Side-chain swaps in a minibinder against Death on curing protein

The target is Death on curing protein from Enterococcus.

Target sequence: MTCLSEELLIEVNIFCQKKTEQQVNSMYGVRDRKGLASISASVDQSVFGIDIYPTVFSKATFLWRSLTNYHCFYNGNKRTAFVTAYLFLLMNDFQLLIDTRVFYEAALAIAAGEMADEQIEELLLAQATKCKSEVRNDLEFSNVLETVYEKDAHLKKLIEELSLT

Starting binder sequence: MSRRLRRAIRRWGRAFREDLRRQLALYAEIARRARAAGLSPEEQANVARQLDGILRPFLDIHAHTLEHIIERNSN

Predicted structure:
């Protein structure tokens, strides 16, 4: 299980904004740093031997929902949330096969509070395939993110459409 | 209150209820496991304190998010 840092979450947000906007100011990008820290810390948390999010997919589900709805960034929360979940799955050897319309509607439903975690996890499970990933740490995320964005036209289209919402 | 603000608060409320549902289910599951494992009352209290530590930051996040939503949609 690979750790997700606050710094990586901020980097993903900056990346998403750069790809869909002319200018990014990272100083103005984070609205709730404590909330962001809480998300980062919760992903691998356990209590009395019970993992809060016991599977890769439950962790990805939490990341997508929490980053969407906790508004830790002034802008780009939906885009950041999905890309974070996408990268998290990839670093854990799962490739999401993106259907742009399905994932767009899911992102809107998550933002509207209309999609339960069980439904989100079911969607991710249904659209993920096992792969061999080379990404294992934060430094490799930056390199992979640029490459993945340029190679996956469905991801690119989804992020562009989410920027309009 | 405007239609836009009303919609934003309803969306926030649904997201908060889903998060709360998940946290309460987690509390219940951990409590069941603690009792099944035979933890003493003091040990069970310690487990409860750990769960509270997880829940409290979550509640703070939602409160700050609501304030932000109201501010952004109220002029």
């Amino acid at each position: 299980m690979t750790c997700l840092s606050e710094e990586l979450l901020i980097e993903v947000n900056i990346f998403c904004q750069k790809k869909t906007e002319q200018q990014v100011n990272s100083m103005y990008g984070v609205r709730d740093r404590k909330g962001l820290a809480s998300i980062s810390a919760s992903v691998d948390q356990s209590v009395f031997g019970i993992d809060i999010y016991p599977t890769v997919f439950s962790k990805a589900t939490f990341l997508w929902r929490s980053l969407t709805n906790y508004h830790c960034f002034y802008n780009g929360n939906k885009r950041t949330a999905f890309v974070t979940a996408y990268l998290f799955l990839l670093m854990n050897d799962f490739q999401l096969l993106i259907d742009t319309r399905v994932f767009y509607e899911a992102a809107l439903a998550i933002a509207a509070g209309e999609m339960a975690d069980e439904q989100i996890e079911e969607l991710l499970l249904a659209q993920a395939t096992k792969c061999k990933s080379e990404v294992r740490n934060d430094l490799e995320f930056s390199n992979v993110l640029e490459t993945v964005y340029e190679k996956d036209a469905h991801l690119k289209k989804l992020i562009e459409e989410l920027s309009l919402t | 209150m405007s239609r836009r603000l009303r919609r934003a608060i309803r969306r926030w409320g649904r997201a908060f209820r889903e998060d709360l549902r998940r946290q309460l289910a987690l509390y219940a599951e951990i409590a069941r496991r603690a009792r099944a494992a035979g933890l003493s009352p003091e040990e069970q209290a310690n487990v409860a304190r750990q769960l509270d530590g997880i829940l409290r930051p979550f509640l703070d996040i939602h409160a700050h998010t609501l304030e932000h939503i109201i501010e952004r949609n109220s002029n």

All structures and outcomes here are computed predictions, not measurements.

1. Ile61, in the binder's second helix, rests against target Gly35 and Tyr70. What does the swap I61Q do? Result: predicted affinity rises, and this mutant becomes the baseline, the design that new swaps are made in and compared with. Gln61 keeps the Tyr70 contact and hydrogen-bonds to target Asp32, suggesting that a polar side chain suits this spot. Binder Gln23 and Leu26 also pick up contacts with target Tyr53.

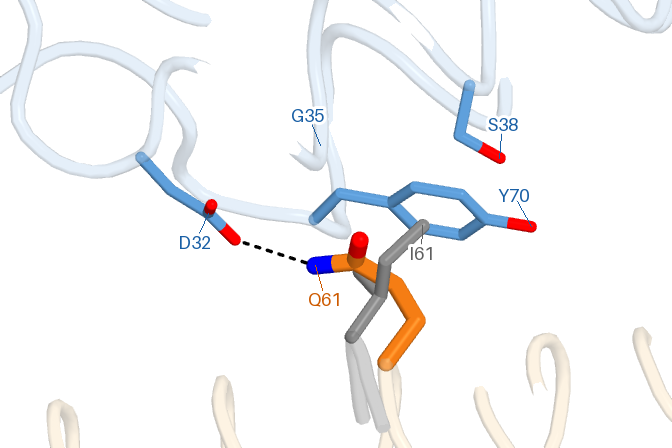
I61Q, with the old side chain in gray, the new one in orange, and target Asp32, Gly35, Ser38 and Tyr70 in blue. The close-ups each come from a single predicted structure, whose polar contacts are dashed; some don't hold up in repeat predictions, and the text doesn't count them.

2. Binder Gln23, in the first helix, hydrogen-bonds to target Tyr53. How does Q23F fare? Result: it is predicted to be very damaging. Phe23 only grazes Tyr53, and binder Leu26 loses its contact with that ring. Phenylalanine's side chain cannot make the hydrogen bond, which may have steadied the surrounding packing.

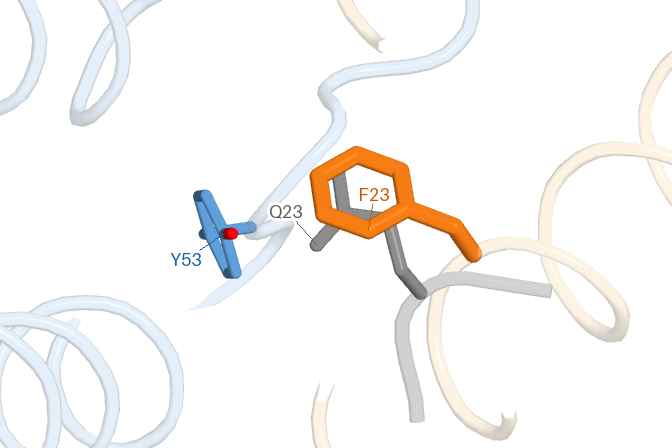
Q23F beside target Tyr53.

3. Binder Glu18, in the first helix, touches target Ala116 and hydrogen-bonds to the Asp117 backbone, close to the negative charges of Asp117 and Glu118. What follows from E18D? Result: predicted affinity falls. Asp18 hardly reaches Ala116, and the salt bridge from binder Arg21 to target Glu118 disappears. Since the charge is unchanged, shorter reach is the likely cause.

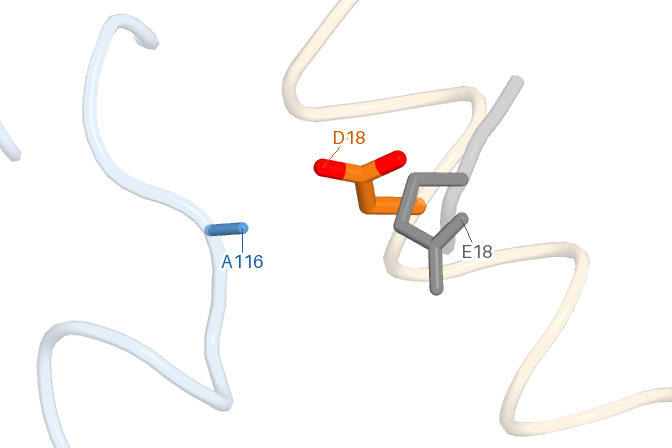
E18D near target Ala116, with the old binder overlaid on the new pose.

4. Binder Asp19, in the first helix, forms a salt bridge with target Arg65 and a hydrogen bond with Tyr70, which binder His62 touches from the second helix. What happens with D19S+H62Y? Result: the pair scores below the baseline. The binder shifts, with Ser19 hydrogen-bonding to the backbone of target Asp117 and Tyr62 lying against target Arg65. Losing the salt bridge may matter, but the two swaps cannot be separated.

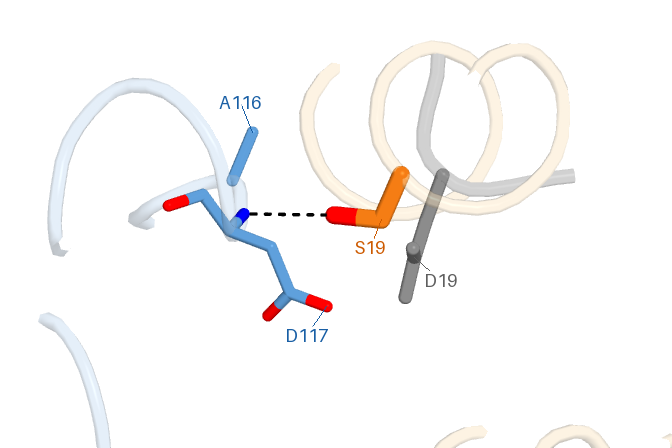
D19S near target Ala116 and Asp117, with the old binder overlaid on the new pose.

5. In the first helix, binder Arg11 touches target Ala112, while binder Arg14 hydrogen-bonds to that residue's backbone, touches target Gly113 and pairs with the charge of Glu114. What is the effect of R11Q+R14G? Result: it is expected to reduce affinity sharply. Gln11 still meets Ala112, but Gly14 only brushes Gly113. The missing Arg14 contacts and glycine's tendency to loosen helices are plausible causes, though R11Q may contribute.

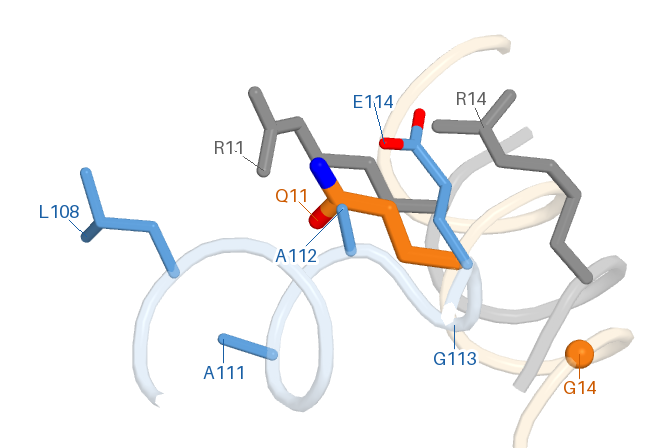
R11Q+R14G beside target Ala112, Gly113 and Glu114.

6. Binder Arg22, in the first helix, makes a salt bridge with target Asp117. How does R22F compare? Result: it is predicted to impair binding. Phe22 finds no lasting partner, and binder Asp19 loses its hydrogen bond to target Tyr70. The swap appears to give up an interaction without supplying a replacement.

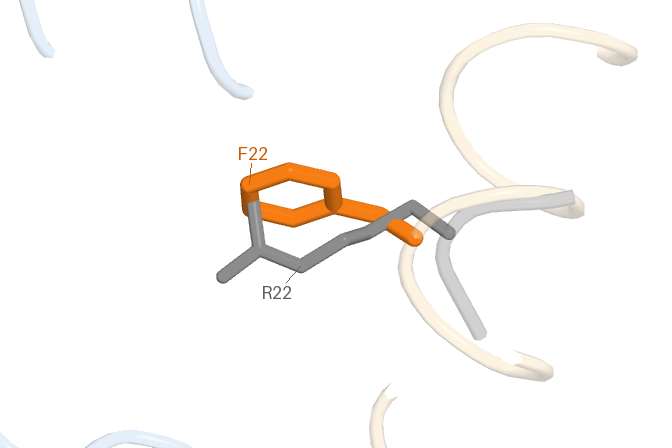
R22F, with the old binder overlaid on the new pose and no target residue near enough to draw.

7. Binder Ile69, late in the second helix, leans on target His71. What does I69K bring? Result: predicted affinity falls steeply. Lys69 keeps the contact and even hydrogen-bonds to His71, so the local contacts do not explain the drop. Farther away, binder Gln23 and Leu26 lose their hold on target Tyr53.

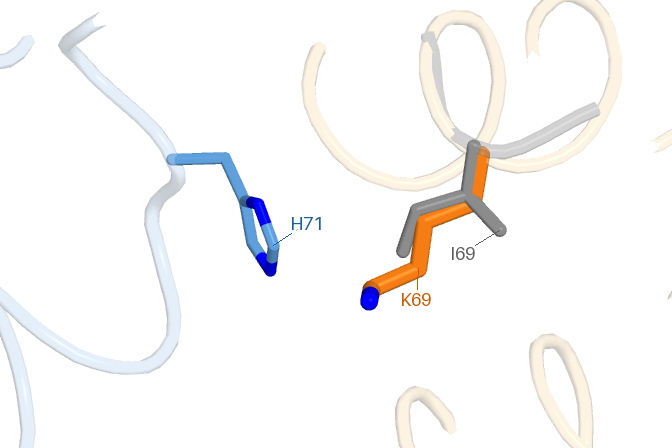
I69K beside target His71.

8. Binder Asp19 engages target Arg65 and Tyr70, whereas binder Glu43, in the second helix, has no regular partner on the target. What comes of D19L+E43D? Result: the mutant scores far below the baseline. It cannot be placed reliably on the target, so there are no new contacts to read. Leucine cannot reproduce aspartate's polar bonds, a possible cause, but E43D is not ruled out.

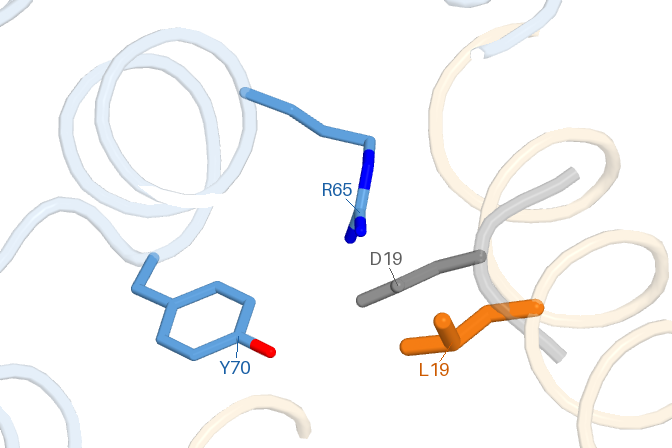
D19L overlaid on the baseline's pose, near target Arg65 and Tyr70.

9. Binder Arg22 still pairs with target Asp117. What happens with R22W? Result: it is expected to enhance affinity and joins I61Q in the baseline. Trp22 settles against target Tyr53, Ser58, Thr61, Phe62, Arg65 and Asp117. Its large double ring probably spans a surface that phenylalanine could not, burying enough to repay the lost salt bridge.

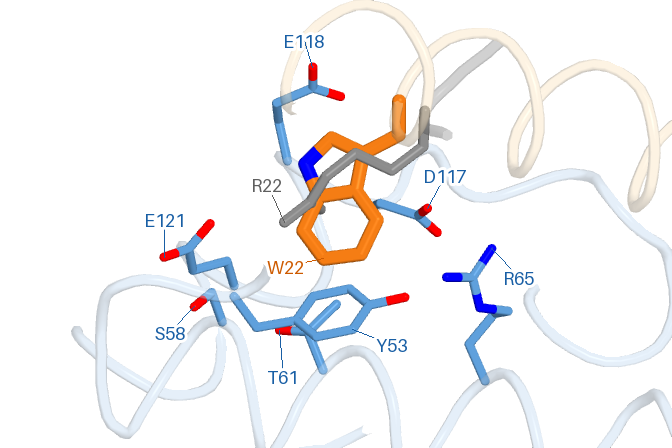
R22W among target Tyr53, Ser58, Thr61, Arg65 and Asp117.

10. Binder Ala15, in the first helix, now only skims target Asn69 and Gly113. How does A15D fare? Result: it is predicted to be severely damaging, and no dependable pose emerges. A larger, charged side chain may fit poorly so close to the target's backbone and its acidic Glu114.

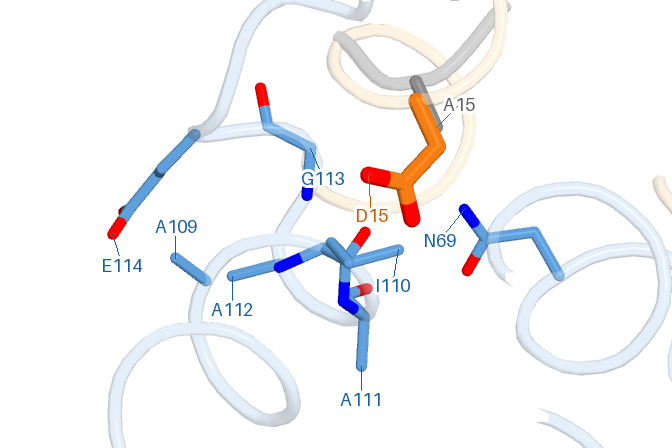
A15D overlaid on the baseline's pose, near target Asn69 and Ala109 through Glu114.

11. The binder's Val47, in the second helix, lightly touches the target's own Val47 and Phe48. What does V47L do? Result: predicted affinity falls a long way. Leu47 rests on Phe48, while binder Trp22 loses target Thr61 and binder Gln23 loses its bond to target Tyr53. The extra bulk may nudge the helices out of their preferred fit.

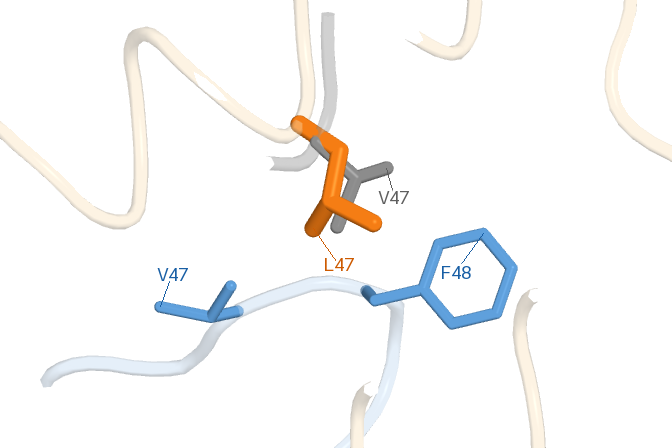
V47L near target Val47 and Phe48, with the old binder overlaid on the new pose.

12. Binder Gln61 hydrogen-bonds to target Asp32 and touches Tyr70. What is the effect of Q61R? Result: it is predicted to be tolerated, with little change, and the baseline keeps glutamine. Arg61 forms a salt bridge with Asp32 and touches target Lys34, Gly35, Ser38 and Tyr70. Either polar partner seems to satisfy Asp32, and the added contacts bring no evident gain.

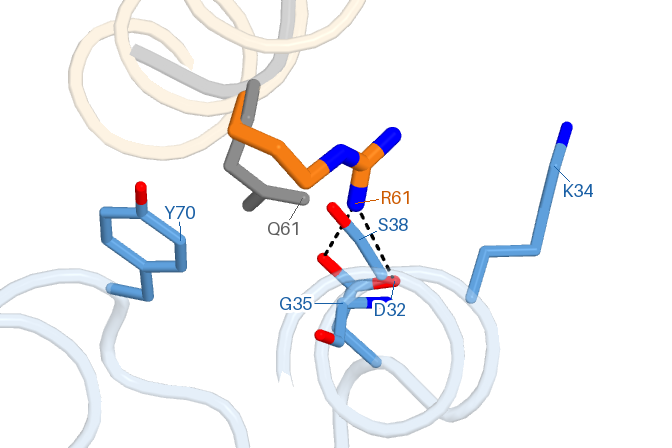
Q61R among target Asp32, Lys34, Gly35, Ser38 and Tyr70.

13. Binder His68, in the second helix, lies against target Arg31 and His71. How does H68R compare? Result: it is expected to reduce affinity. Arg68 keeps His71 but leaves Arg31 and hydrogen-bonds to target Asn69. The pose shifts, and binder Arg11 and Arg14 lose target Ala112. Repulsion from the positive Arg31 could drive the move.

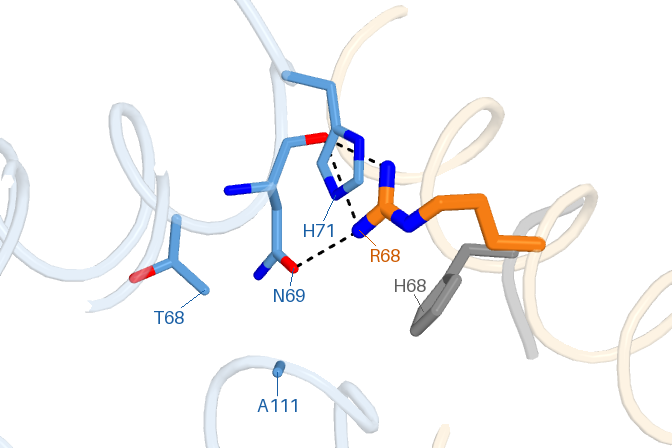
H68R near target Asn69 and His71, with the old binder overlaid on the new pose.

14. Binder His62 touches target Tyr70, and binder His68 touches target Arg31 and His71. What follows from H62W+H68Y? Result: the pair is predicted to be advantageous, and both swaps enter the baseline. Trp62 covers target Asn69 as well as Tyr70, Tyr68 keeps histidine's partners, and binder Trp22 gains target Glu118. Broader aromatic packing probably helps, though this mutant alone cannot apportion the credit.

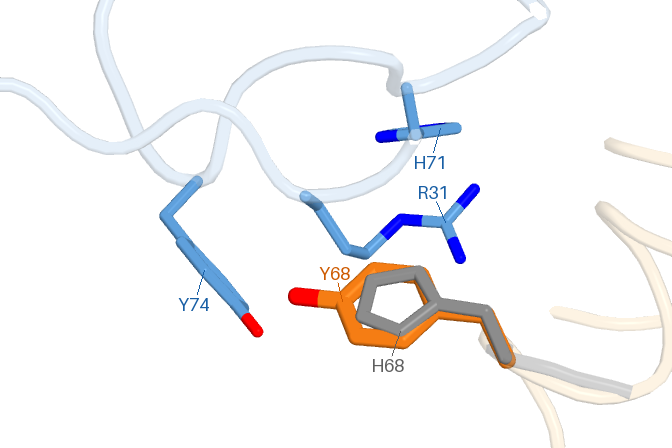
H68Y beside target Arg31, His71 and Tyr74.

15. Binder Arg14 bonds to the backbone of target Ala112, touches Gly113 and forms a salt bridge with Glu114. What does R14E do? Result: it is predicted to impair binding greatly. Glu14 holds no stable contact, and the binder moves on the target. The reversed charge likely repels Glu114, and glutamate cannot donate the backbone hydrogen bond.

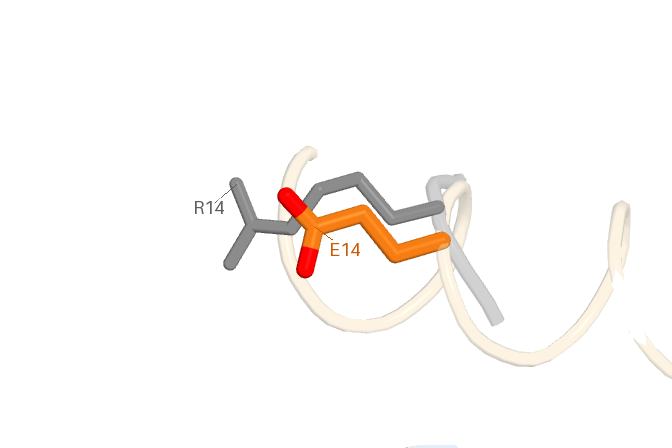
R14E, with the old binder overlaid on the new pose and no target residue near enough to draw.

16. Binder Arg11 touches target Ala112, while binder Thr65, in the second helix, hydrogen-bonds to the backbone of target Tyr70 and sits against Tyr70 and His71. How does R11W+T65V fare? Result: it scores far below the baseline. Trp11 keeps Ala112 and adds target Asn69 and a backbone bond to Ala111. Val65 retains only packing against Tyr70, while binder Trp62 loses Asn69 and binder Ile69 loses His71. Removing threonine's hydroxyl or crowding in tryptophan could each be responsible.

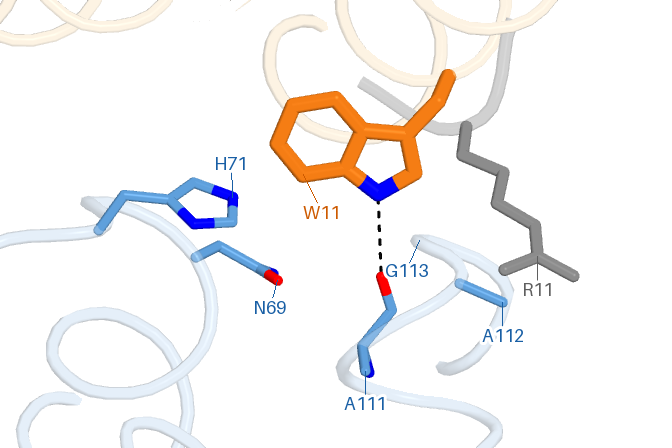
R11W near target Asn69, His71, Ala111 and Ala112.

17. Binder Tyr68 rests on target Arg31 and His71. What happens when Y68H restores the original residue? Result: predicted affinity is essentially unchanged, and the baseline keeps tyrosine. His68 touches the same partners, so either ring seems to serve. Because Trp62 remains, the gain in mutant 14 probably comes mainly from H62W.

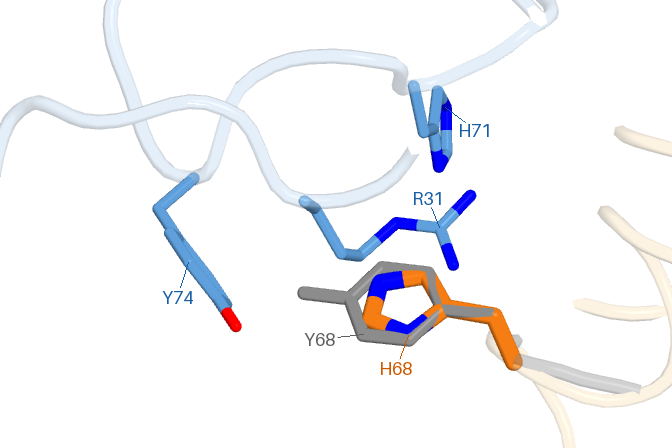
Y68H beside target Arg31, His71 and Tyr74.

18. Binder Ala34, in the first helix, grazes target Phe48, and binder Val47 now sits against that ring. What comes of A34S+V47F? Result: the pair is expected to reduce affinity substantially. Ser34 has no consistent contact and Phe47 stays on Phe48, while binder Trp22 loses target Thr61 and Phe62. The resemblance to V47L suggests that bulk at binder position 47 disturbs the fit, although A34S may share the blame.

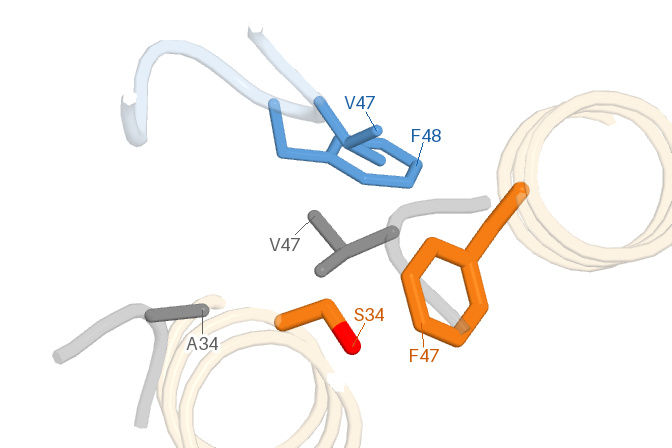
A34S+V47F beside target Val47 and Phe48.

19. Binder Gln23 touches and hydrogen-bonds to target Tyr53, and binder Leu39, in the loop between the helices, lies on target Phe48. What is the effect of Q23F+L39K? Result: predicted affinity falls sharply. Lys39 still meets Phe48, but Phe23 has no firm contact, and binder Trp22 loses target Ser58 and Thr61. Q23F alone is predicted to be very damaging in mutant 2, so it may suffice here, leaving the effect of L39K unknown.

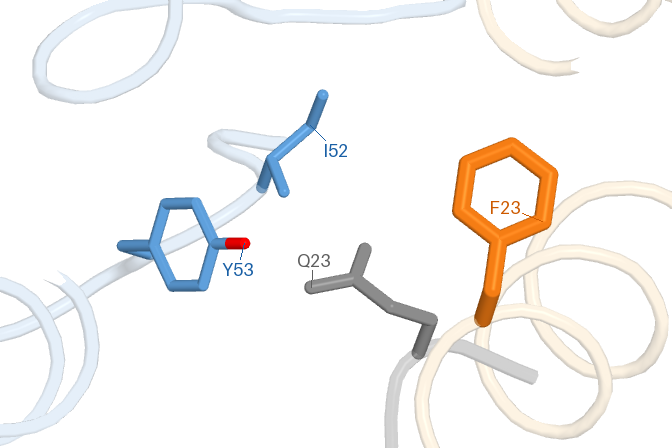
Q23F near target Ile52 and Tyr53.

The best design overall is mutant 14, which carries R22W+I61Q+H62W+H68Y. It scores far above the starting binder, and its interface is predicted with confidence.

Final binder sequence: MSRRLRRAIRRWGRAFREDLRWQLALYAEIARRARAAGLSPEEQANVARQLDGILRPFLDQWAHTLEYIIERNSN

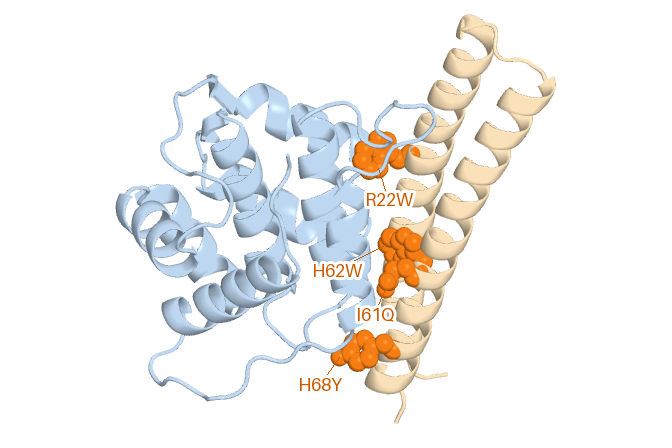
The final complex, with the target in pale blue, the binder in pale orange and the side chains changed by R22W+I61Q+H62W+H68Y as orange spheres.

On the binder's first helix, the predictions favor tryptophan at position 22, broad enough to cover the target patch around Tyr53, Thr61 and Phe62. Around it they favor specific polar side chains: arginine at 14 for target Glu114 and the Ala112 backbone, glutamine at 23 for target Tyr53, and the reach of glutamate at 18. Small alanine suits binder position 15. Aspartate at 19 also seems worth keeping, though the evidence comes only from paired swaps.

On the second helix, they favor a long hydrogen-bond donor at 61 for target Asp32, tryptophan at 62 over target Asn69 and Tyr70, histidine or tyrosine at 68 against target Arg31 and His71, and isoleucine at 69. Threonine at 65 probably helps through its backbone bond. Near the turn between the helices, binder Ile30, Leu39, Val47, Leu51 and Ile54 offer a nonpolar surface to the target loop bearing Val47, Phe48, Ile50 and Ile52.

The predictions disfavor acidic side chains at binder positions 14 and 15, phenylalanine at 22 or 23, extra bulk at 47, arginine at 68 and lysine at 69. They also favor preserving the fit of both helices together, since a new local contact often accompanies lower predicted affinity when established contacts elsewhere are lost.